Side-chain recognition between a nanobody and a RiboL-PSP-HEPN protein

The target is a RiboL-PSP-HEPN domain-containing protein from Eubacteriales, and the sequence shown may be one domain of it.

Target: MEKASTLEGFEKALFSLDSKLSGVINTKLEIRAIGGFAMMYYGIRNKGYTIDIDSLTYKFDLIVSKLIEEVGEELGLEDDWLNTDCAMLEGFMNELAQEITWRDSKYVFKNIDLKVPDILGLIRSKAKAIHDGGLVPRSTDKKDLIDLLRNMEVNSIEEINSNEELKFIKSKYDRCYKYLCDIECW

The binder is a 125-residue nanobody, numbered sequentially rather than by an antibody convention.

Starting binder: EVQLVESGGGLVQPGGSLRLSCAASGVTSSTDIMGWFRQAPGKGREFVATHKRLRRSVRTNYADSVKGRFTISRDNAGNSVYLQMNSLRAEDTAVYYCLFVPLTRDSDPEDYYYWGQGTQVTVSS

Structure prediction before any mutation:
């Protein structure tokens, strides 16, 4: 049974982790959150749930991993509610993470440096997931992509083709581009 | 240094079964992912299944294309992982690679993951 949570649930977890990190680490813990958390952060996935925060960063030190598990147990989240599995499994730290424009989050932490992608960066992430054929665990990637495109006021394949910032979809993620061609507008 | 040795590949008829094994040596981690990826001729490497062990829990994940047909398991020592492949289809034909990923960082941060050499699975009538 997976223990999903809302944006508010993860916010509480992040601040609890922030408190526990005091005196444990010498530099801020980097988190580069993507996926369902980032969708909820921007309000694009309203009333949404996800089971974790996927971070596009290096794997955590053992002591940090233990604190993540403690927070999860205390707040009824999974032991790995904050993880780096996508980065570690897909080898994309050198490519996707470097292509994303990262924004500082609205939160003020003592021990955490949390960033989220800009909207275009989220589109890159979702286009890659759709292109890879669903290897990323989010079954809602197509819906999320459409919602992100609407947020940019891009509502058709014709608008994709005329937008310089979105040309990567056709050139790098042709299976995603084909999907968008099939639906034509949204 | 972690070393991975796959075995159990071979030729099988459609609808048949195979069991892949991956023996790891040099494993010192207590939290990690082991799993299987595959690569068909002319295609990129594709996720098949993972077994993630945490200090208090285990999580398994499967590609949609194999869910219900394949089962990943791991021995109690955690040094061998197995992939039971049932109801095999022609599209399962590929080289299957074992993966090991330690999930906590030590003094050598460039060492993300380890791959085996691969074992061939061929499903053909």
């Amino acid at each position: 049974m997976e223990k999903a949570s809302t944006l508010e649930g993860f916010e509480k977890a992040l601040f609890s982790l922030d408190s526990k990190l005091s005196g444990v680490i010498n530099t801020k813990l980097e988190i580069r959150a993507i996926g369902g958390f980032a969708m909820m952060y921007y309000g694009i996935r309203n009333k949404g749930y996800t089971i974790d925060i996927d971070s596009l960063t290096y794997k955590f030190d053992l002591i940090v991993s233990k604190l993540i598990e403690e927070v999860g147990e205390e707040l009824g989240l999974e032991d790995d509610w904050l993880n780096t599995d996508c980065a570690m499994l897909e080898g994309f730290m050198n490519e996707l993470a470097q292509e994303i424009t990262w924004r500082d989050s609205k939160y003020v932490f003592k021990n955490i440096d949390l960033k989220v992608p800009d909207i275009l960066g989220l589109i890159r992430s979702k286009a890659k997931a759709i292109h890879d054929g669903g290897l990323v665990p989010r079954s809602t990637d197509k819906k999320d992509l459409i919602d992100l495109l609407r947020n940019m006021e891009v509502n058709s394949i014709e608008e994709i083709n005329s937008n310089e910032e979105l040309k990567f979809i056709k050139s790098k993620y042709d299976r995603c581009y084909k999907y968008l061609c099939d639906i034509e507008c949204w | 240094e972690v070393q991975l040795v796959e075995s159990g590949g071979g030729l099988v008829q459609p609808g048949g079964s195979l069991r892949l094994s991956c023996a790891a040596s040099g494993v010192t981690s207590s939290t990690d992912i082991m799993g299987w990826f595959r690569q068909a001729p002319g295609k990129g490497r594709e996720f098949v299944a993972t077994h993630k062990r945490l200090r208090r829990s285990v999580r398994t994940n499967y590609a949609d294309s194999v869910k219900g047909r394949f089962t990943i398991s791991r021995d109690n020592a955690g040094n061998s992982v197995y992939l039971q492949m049932n109801s095999l289809r022609a599209e399962d034909t590929a080289v299957y690679y074992c993966l090991f990923v330690p999930l906590t960082r030590d003094s050598d941060p460039e060492d993300y993951y380890y791959w085996g050499q691969g074992t061939q699975v061929t499903v053909s009538s």

The target site comprises a helical stretch bearing L62, S65, K66, E69 and E73, an acidic run from E78 to D80, a loop from Y58 to D61, and the region around D85, M88 and L89. The structures and binding effects that follow, however plausible, are computed predictions, not measurements. Each mutant is built on the current lead, initially the starting binder, and compared with it.

Mutant 1 is R59S/R105Y. Binder R59, in CDR2, forms salt bridges with target E78 and D80, while R105, in CDR3, pairs with D61 and bonds backbone to backbone with F60. The predicted verdict is a large loss. No reliable binding pose emerges. Removing positive charge opposite an acidic surface is a plausible cause, but the two edits cannot be separated.

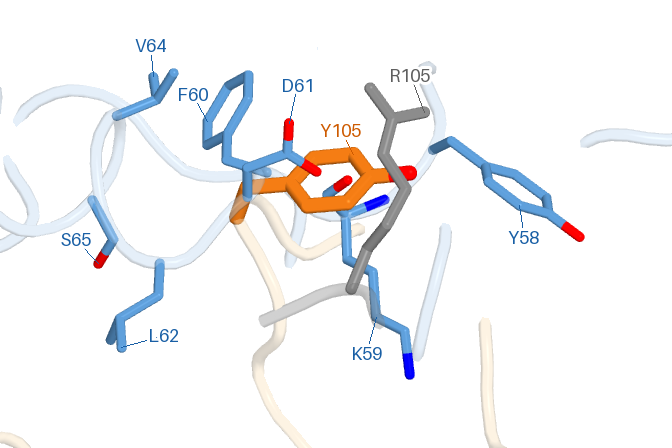
R105Y near target F60 and D61 in superposed designs, with the old side chain gray, the new one orange and target residues blue. Only one of the repeated predictions is pictured each time, with dashes for its possible hydrogen bonds; the text follows the consensus of the predictions, so the two can differ.

Mutant 2 is L54P/L103F/Y113F. Binder L54 rests against target D80 from CDR2. In CDR3, L103 grazes K59, F60 and D85, and Y113 grazes M88 and G91. The modelled consequence for complex formation is a severe loss. The binder finds no convincing placement. Proline may distort CDR2, or phenylalanine may crowd position 103. The mutant is set aside.

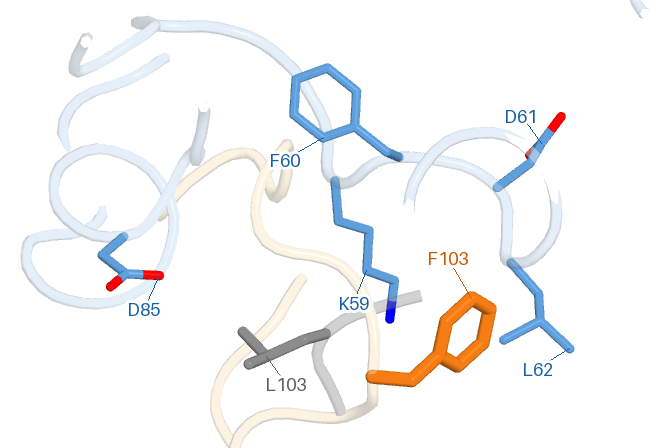
L103F near target K59, F60 and D85, with the designs superposed.

Mutant 3 is I33R/L54A. Binder I33, in CDR1, lies against target L89, and L54 against D80. The predicted outcome is a large loss of affinity. The complex cannot be modelled with confidence. Arginine brings charge to a hydrophobic contact and alanine shortens the side chain that reaches D80, so either could be responsible.

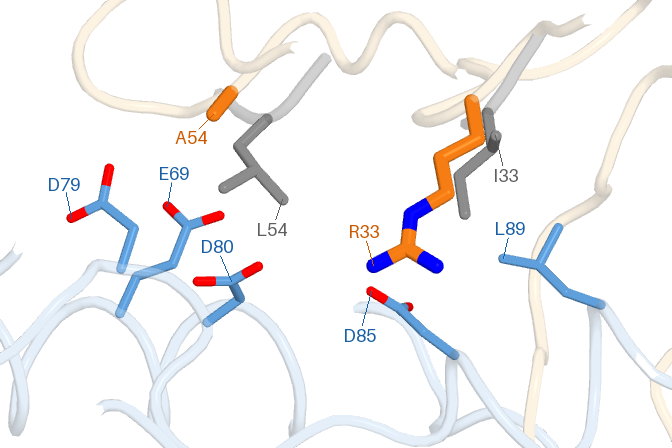
I33R and L54A near target D80 and L89, with the designs superposed.

Mutant 4 is R55P/R59Q. Binder R55, in CDR2, lies along target S65, K66 and E69 and forms a salt bridge with E69, while R59 pairs with E78 and D80. Introduced into this binder, the edits are a major setback for predicted binding. No dependable pose remains. Glutamine cannot replace an ion pair, and proline both restricts the backbone and offers little surface to the helix, which may compound the damage.

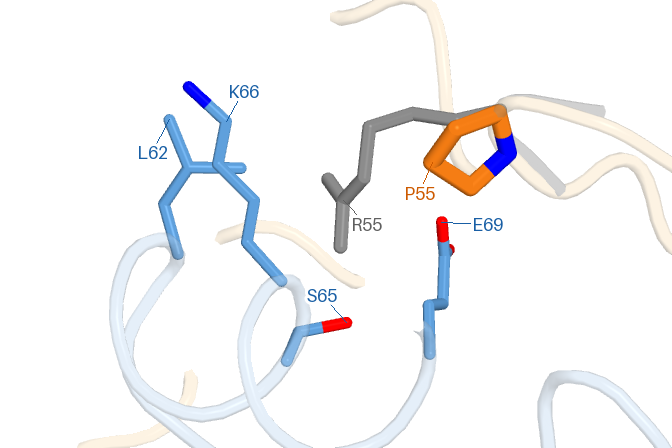
R55P near target S65, K66 and E69, with the designs superposed.

Mutant 5 is I33F/E110T/D111S. Binder I33 contacts target L89, while E110 and D111, in CDR3, only brush Y58 and K59, respectively. The computed verdict is roughly neutral. F33 meets M88 instead of L89, T110 has no lasting contact, and S111 makes a backbone hydrogen bond to K59. One hydrophobic contact seems to substitute for another, and the edits are not kept.

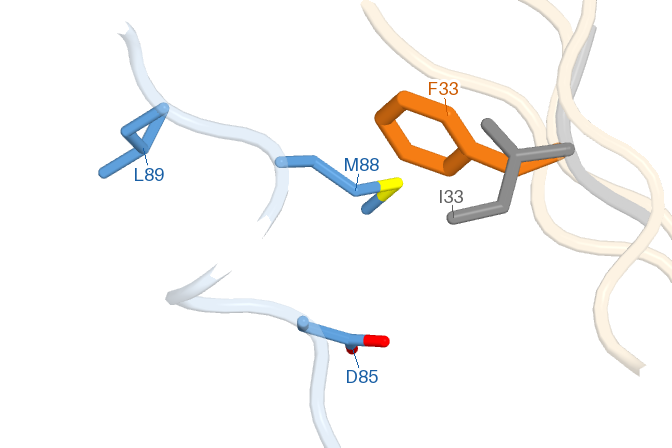
I33F near target M88 and L89.

Mutant 6 is K52Y/R59S/L99I. Binder K52, in CDR2, forms salt bridges with target D80 and D85, R59 does so with E78 and D80, and L99, in CDR3, grazes L89. For complex formation, the predicted consequence is a heavy loss. No credible pose is found. Both basic partners of D80 disappear together, probably leaving the acidic patch without a complement.

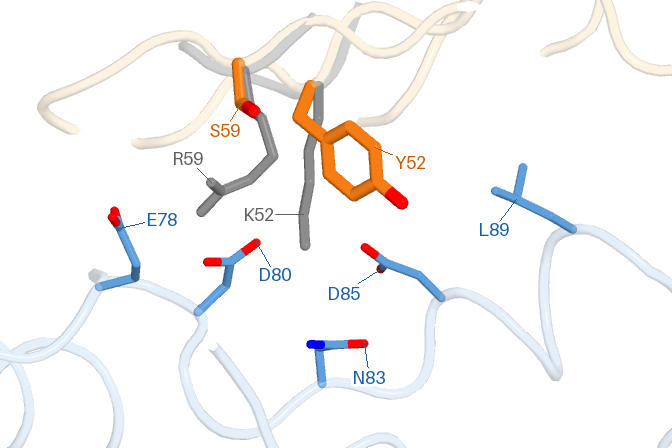
K52Y and R59S near target E78, D80 and D85, with the designs superposed.

Mutant 7 is R55F/L103V/D108N. Binder R55 runs along the target helix and pairs with E69, L103 lightly meets K59, F60 and D85, and D108, in CDR3, has no stable contact. The prediction is a gain of affinity, and this mutant becomes the current lead. F55 covers L62 as well as S65, K66 and E69, and its backbone hydrogen-bonds to E69. V103 settles against M88, while N108 stays free. Contacts from binder F47 to target L135 and binder V101 to M88 lapse. Covering the helix's nonpolar surface may outweigh the lost salt bridge, although V103 could also contribute.

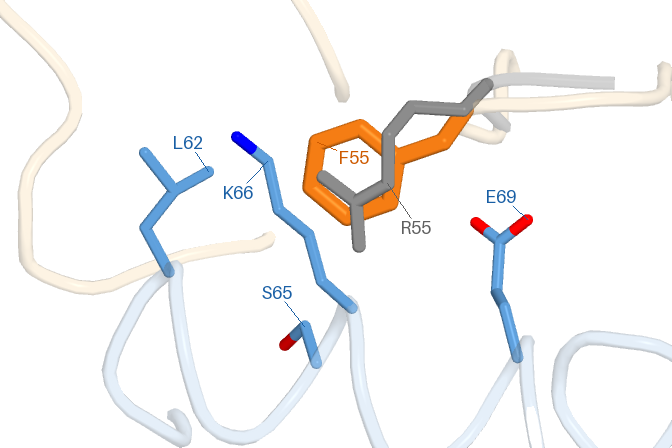
R55F beside target L62, S65, K66 and E69.

Mutant 8 is R56G/T104Y. Binder R56, in CDR2, forms a salt bridge with target E73, and T104, in CDR3, sits against L62. In the current lead, these edits are a serious setback for modelled binding. The pose becomes indeterminate. Glycine gives up the charge pair and may loosen the loop, while tyrosine may be too large beside L62.

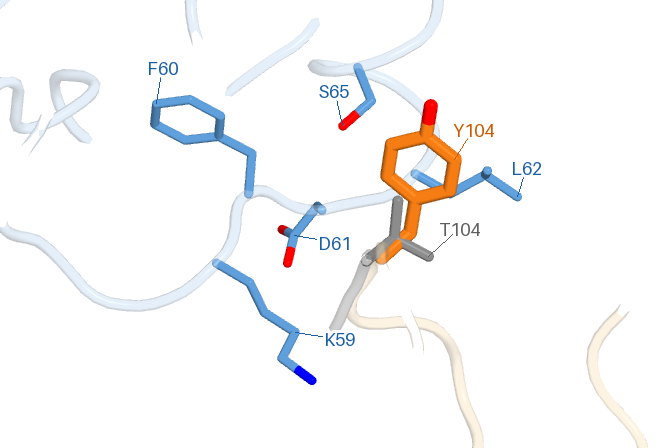
T104Y near target F60, D61 and L62.

Mutant 9 is S30Y/R56N/D111E. Binder S30, in CDR1, has no steady partner, R56 pairs with target E73, and D111 now lies against Y58 and K59, forming a salt bridge with the lysine. The verdict is a predicted loss. Y30 remains unengaged, N56 hydrogen-bonds to E69 and E73, and E111 holds K59 only by a backbone hydrogen bond. Binder V101 regains M88, but Y113 loses its bonds to the target backbone at A87 and M88. The new hydrogen bonds apparently do not repay what is lost, and the lead stands.

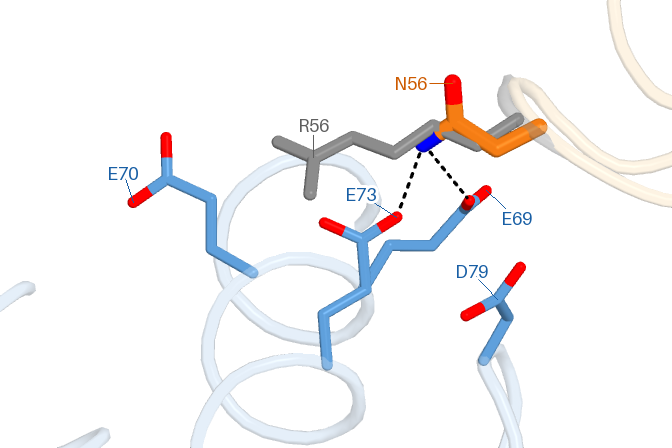
R56N beside target E69 and E73.

Mutant 10 is L54G/F55R/D111N. Binder L54 contacts target D80, F55 covers the helix from L62 to E69, and D111 pairs with K59. The expected consequence for the complex is a large loss. No trustworthy pose results. Arginine at 55 supports a pose in the starting binder, so suspicion also falls on the missing leucine side chain and the neutralized aspartate.

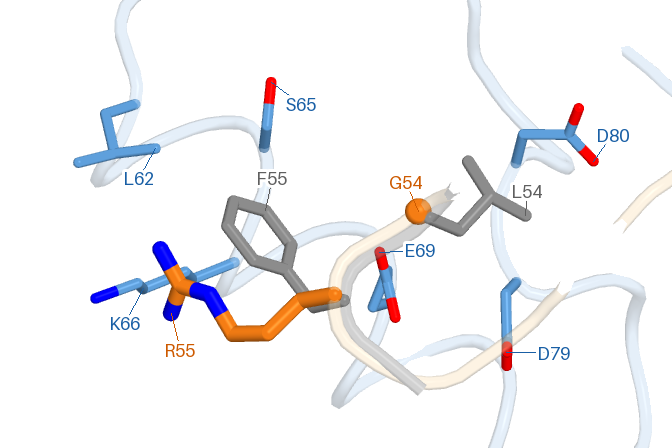
F55R and L54G near target L62, E69 and D80, with the designs superposed.

Mutant 11 is R56Y/S57R/R59W. In CDR2, binder R56 pairs with target E73, S57 hydrogen-bonds to D79, and R59 pairs with E78 and D80. The predicted outcome is a steep fall in affinity. The binder has no well-defined position. A new arginine at 57 fails to compensate for those removed, which suggests that the placement of charge matters, though added bulk may also interfere.

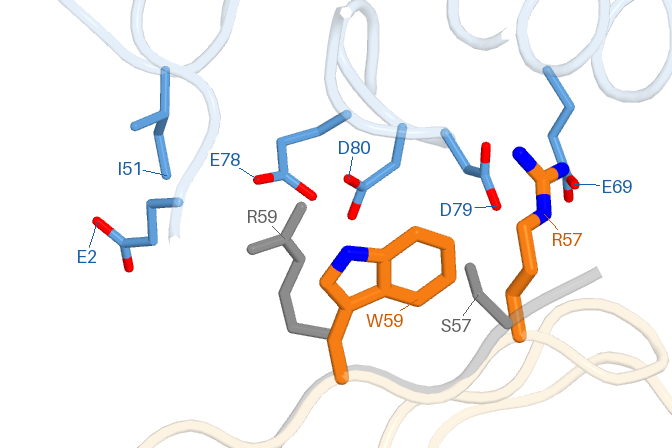
R59W and S57R near target E78, D79 and D80, with the designs superposed.

Mutant 12 is R105D/P109M. Binder R105 has a salt bridge to target D61 and a backbone bond to F60, while P109, in CDR3, has no persistent contact in the current lead. Together, the edits are an improvement for predicted binding, and both are carried forward. D105 lies against L62, and M109 stays unengaged. Binder I33 moves from L89 to M88, L99 also reaches M88, and framework R45 gains a backbone hydrogen bond to E90. K52 fits less closely against D80 and D85. The local contacts do not explain the gain, which may come from this wider resettling.

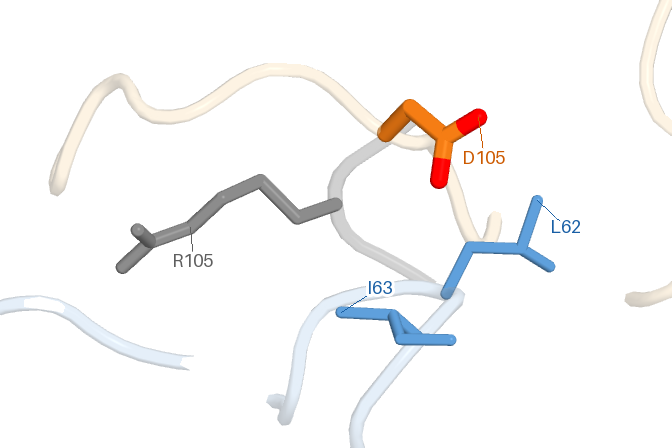
R105D near target L62 and I63, with the designs superposed.

Mutant 13 is F55Q/R56H/D106H. Binder F55 covers target L62, S65, K66 and E69. R56 pairs with E73, touches D79 and makes a backbone bond to E69, while D106, in CDR3, skims D61. The modelled verdict is a large loss. Q55 keeps K66 and E69 but releases L62 and S65, H56 only brushes its acidic neighbours, and H106 remains marginal. The bond from binder R45 to E90 also goes. Reduced helix coverage and a shorter, mostly neutral residue at 56 are likely causes, and the lead is unchanged.

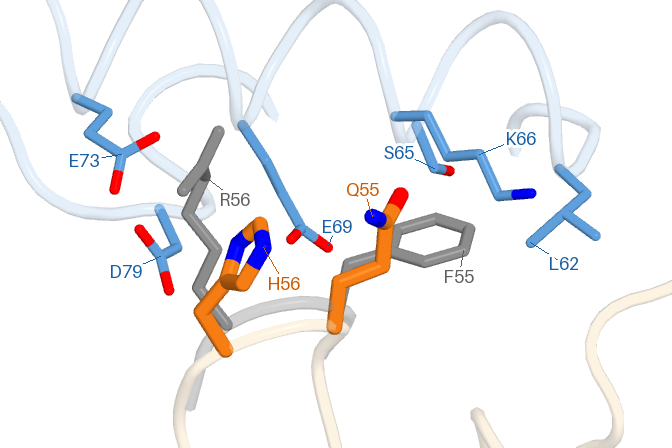
F55Q and R56H beside target L62, S65, E69 and E73.

Mutant 14 is D106N/M109P/Y112E, all in CDR3. Binder D106 skims target D61, M109 has no regular partner, and Y112 now only grazes K59. The predicted consequence for complex formation is a gain, making this the current lead. N106 has no steady contact, the restored P109 rests on Y58 and K59, and E112 lies along K59 and forms a salt bridge with it. Binder Y113 also closes on K59 and hydrogen-bonds to its backbone. Glutamate suits this basic spot, and proline may help hold the loop there, though neither effect is isolated.

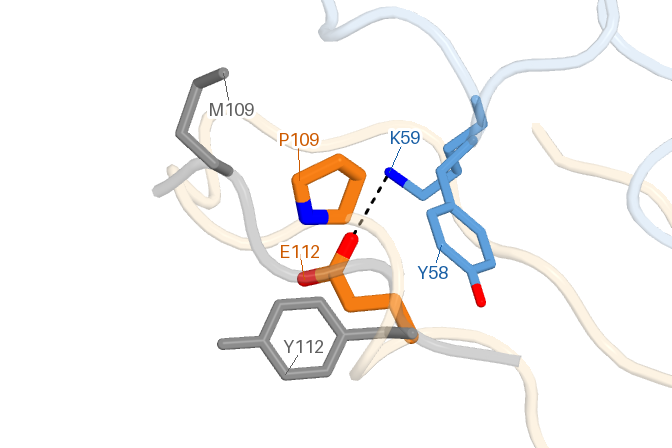
M109P and Y112E near target Y58 and K59, with the designs superposed.

Mutant 15 is E110F/Y113W. Binder E110 lies against target Y58, while Y113 contacts Y58, K59 and M88 and hydrogen-bonds to the K59 backbone. The computed outcome is a large loss of affinity. F110 scarcely reaches Y58, and W113 retains only M88. Binder L99, D105 and E112 lose their close fit against M88, L62 and K59, respectively. The larger rings probably displace CDR3, and tryptophan lacks tyrosine's hydroxyl. The edits are dropped.

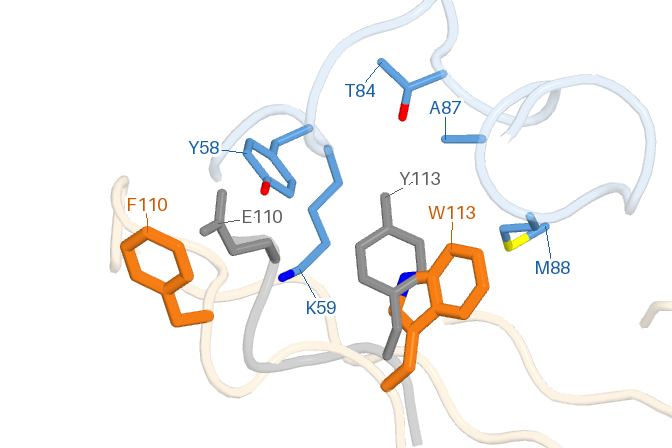
Y113W and E110F near target Y58, K59 and M88.

The best design overall is mutant 14, which differs from the start by R55F/L103V/R105D/D106N/D108N/Y112E. It has a confidently modelled interface and is predicted to bind far better than the starting binder.

Final binder: EVQLVESGGGLVQPGGSLRLSCAASGVTSSTDIMGWFRQAPGKGREFVATHKRLFRSVRTNYADSVKGRFTISRDNAGNSVYLQMNSLRAEDTAVYYCLFVPVTDNSNPEDEYYWGQGTQVTVSS

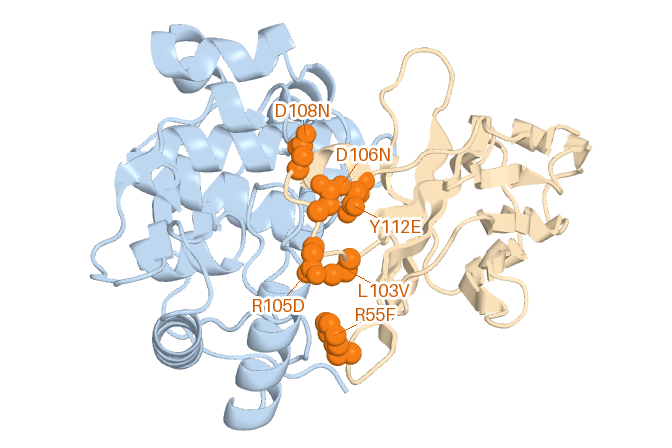
The final complex, with the target pale blue, the binder pale orange and side chains that differ from the start as orange spheres.

Every mutant combines edits, so preferences at single positions are inferences. Against the target's acidic surface, the predictions favor long, basic CDR2 side chains: K52 for D80 and D85, R56 for E73, and R59 for E78 and D80. Between them, L54 supplies contact surface and the small S57 hydrogen-bonds to D79. Position 55 appears to suit an aromatic ring lying along the helix from L62 to E69.

Elsewhere, the predictions favor hydrophobic binder residues I33, F37 and L99 around target M88, and compact residues at 103 to 105 beside L62, where the original salt bridge to D61 is dispensable. Target Y58 and K59 are best served by proline at 109, glutamate at 110 and 112, and tyrosine at 113. The modelled losses counsel against neutralizing binder positions 52, 56 or 59, shortening L54, putting proline at 54 or 55, and adding aromatic bulk at 103, 104, 110 or 113.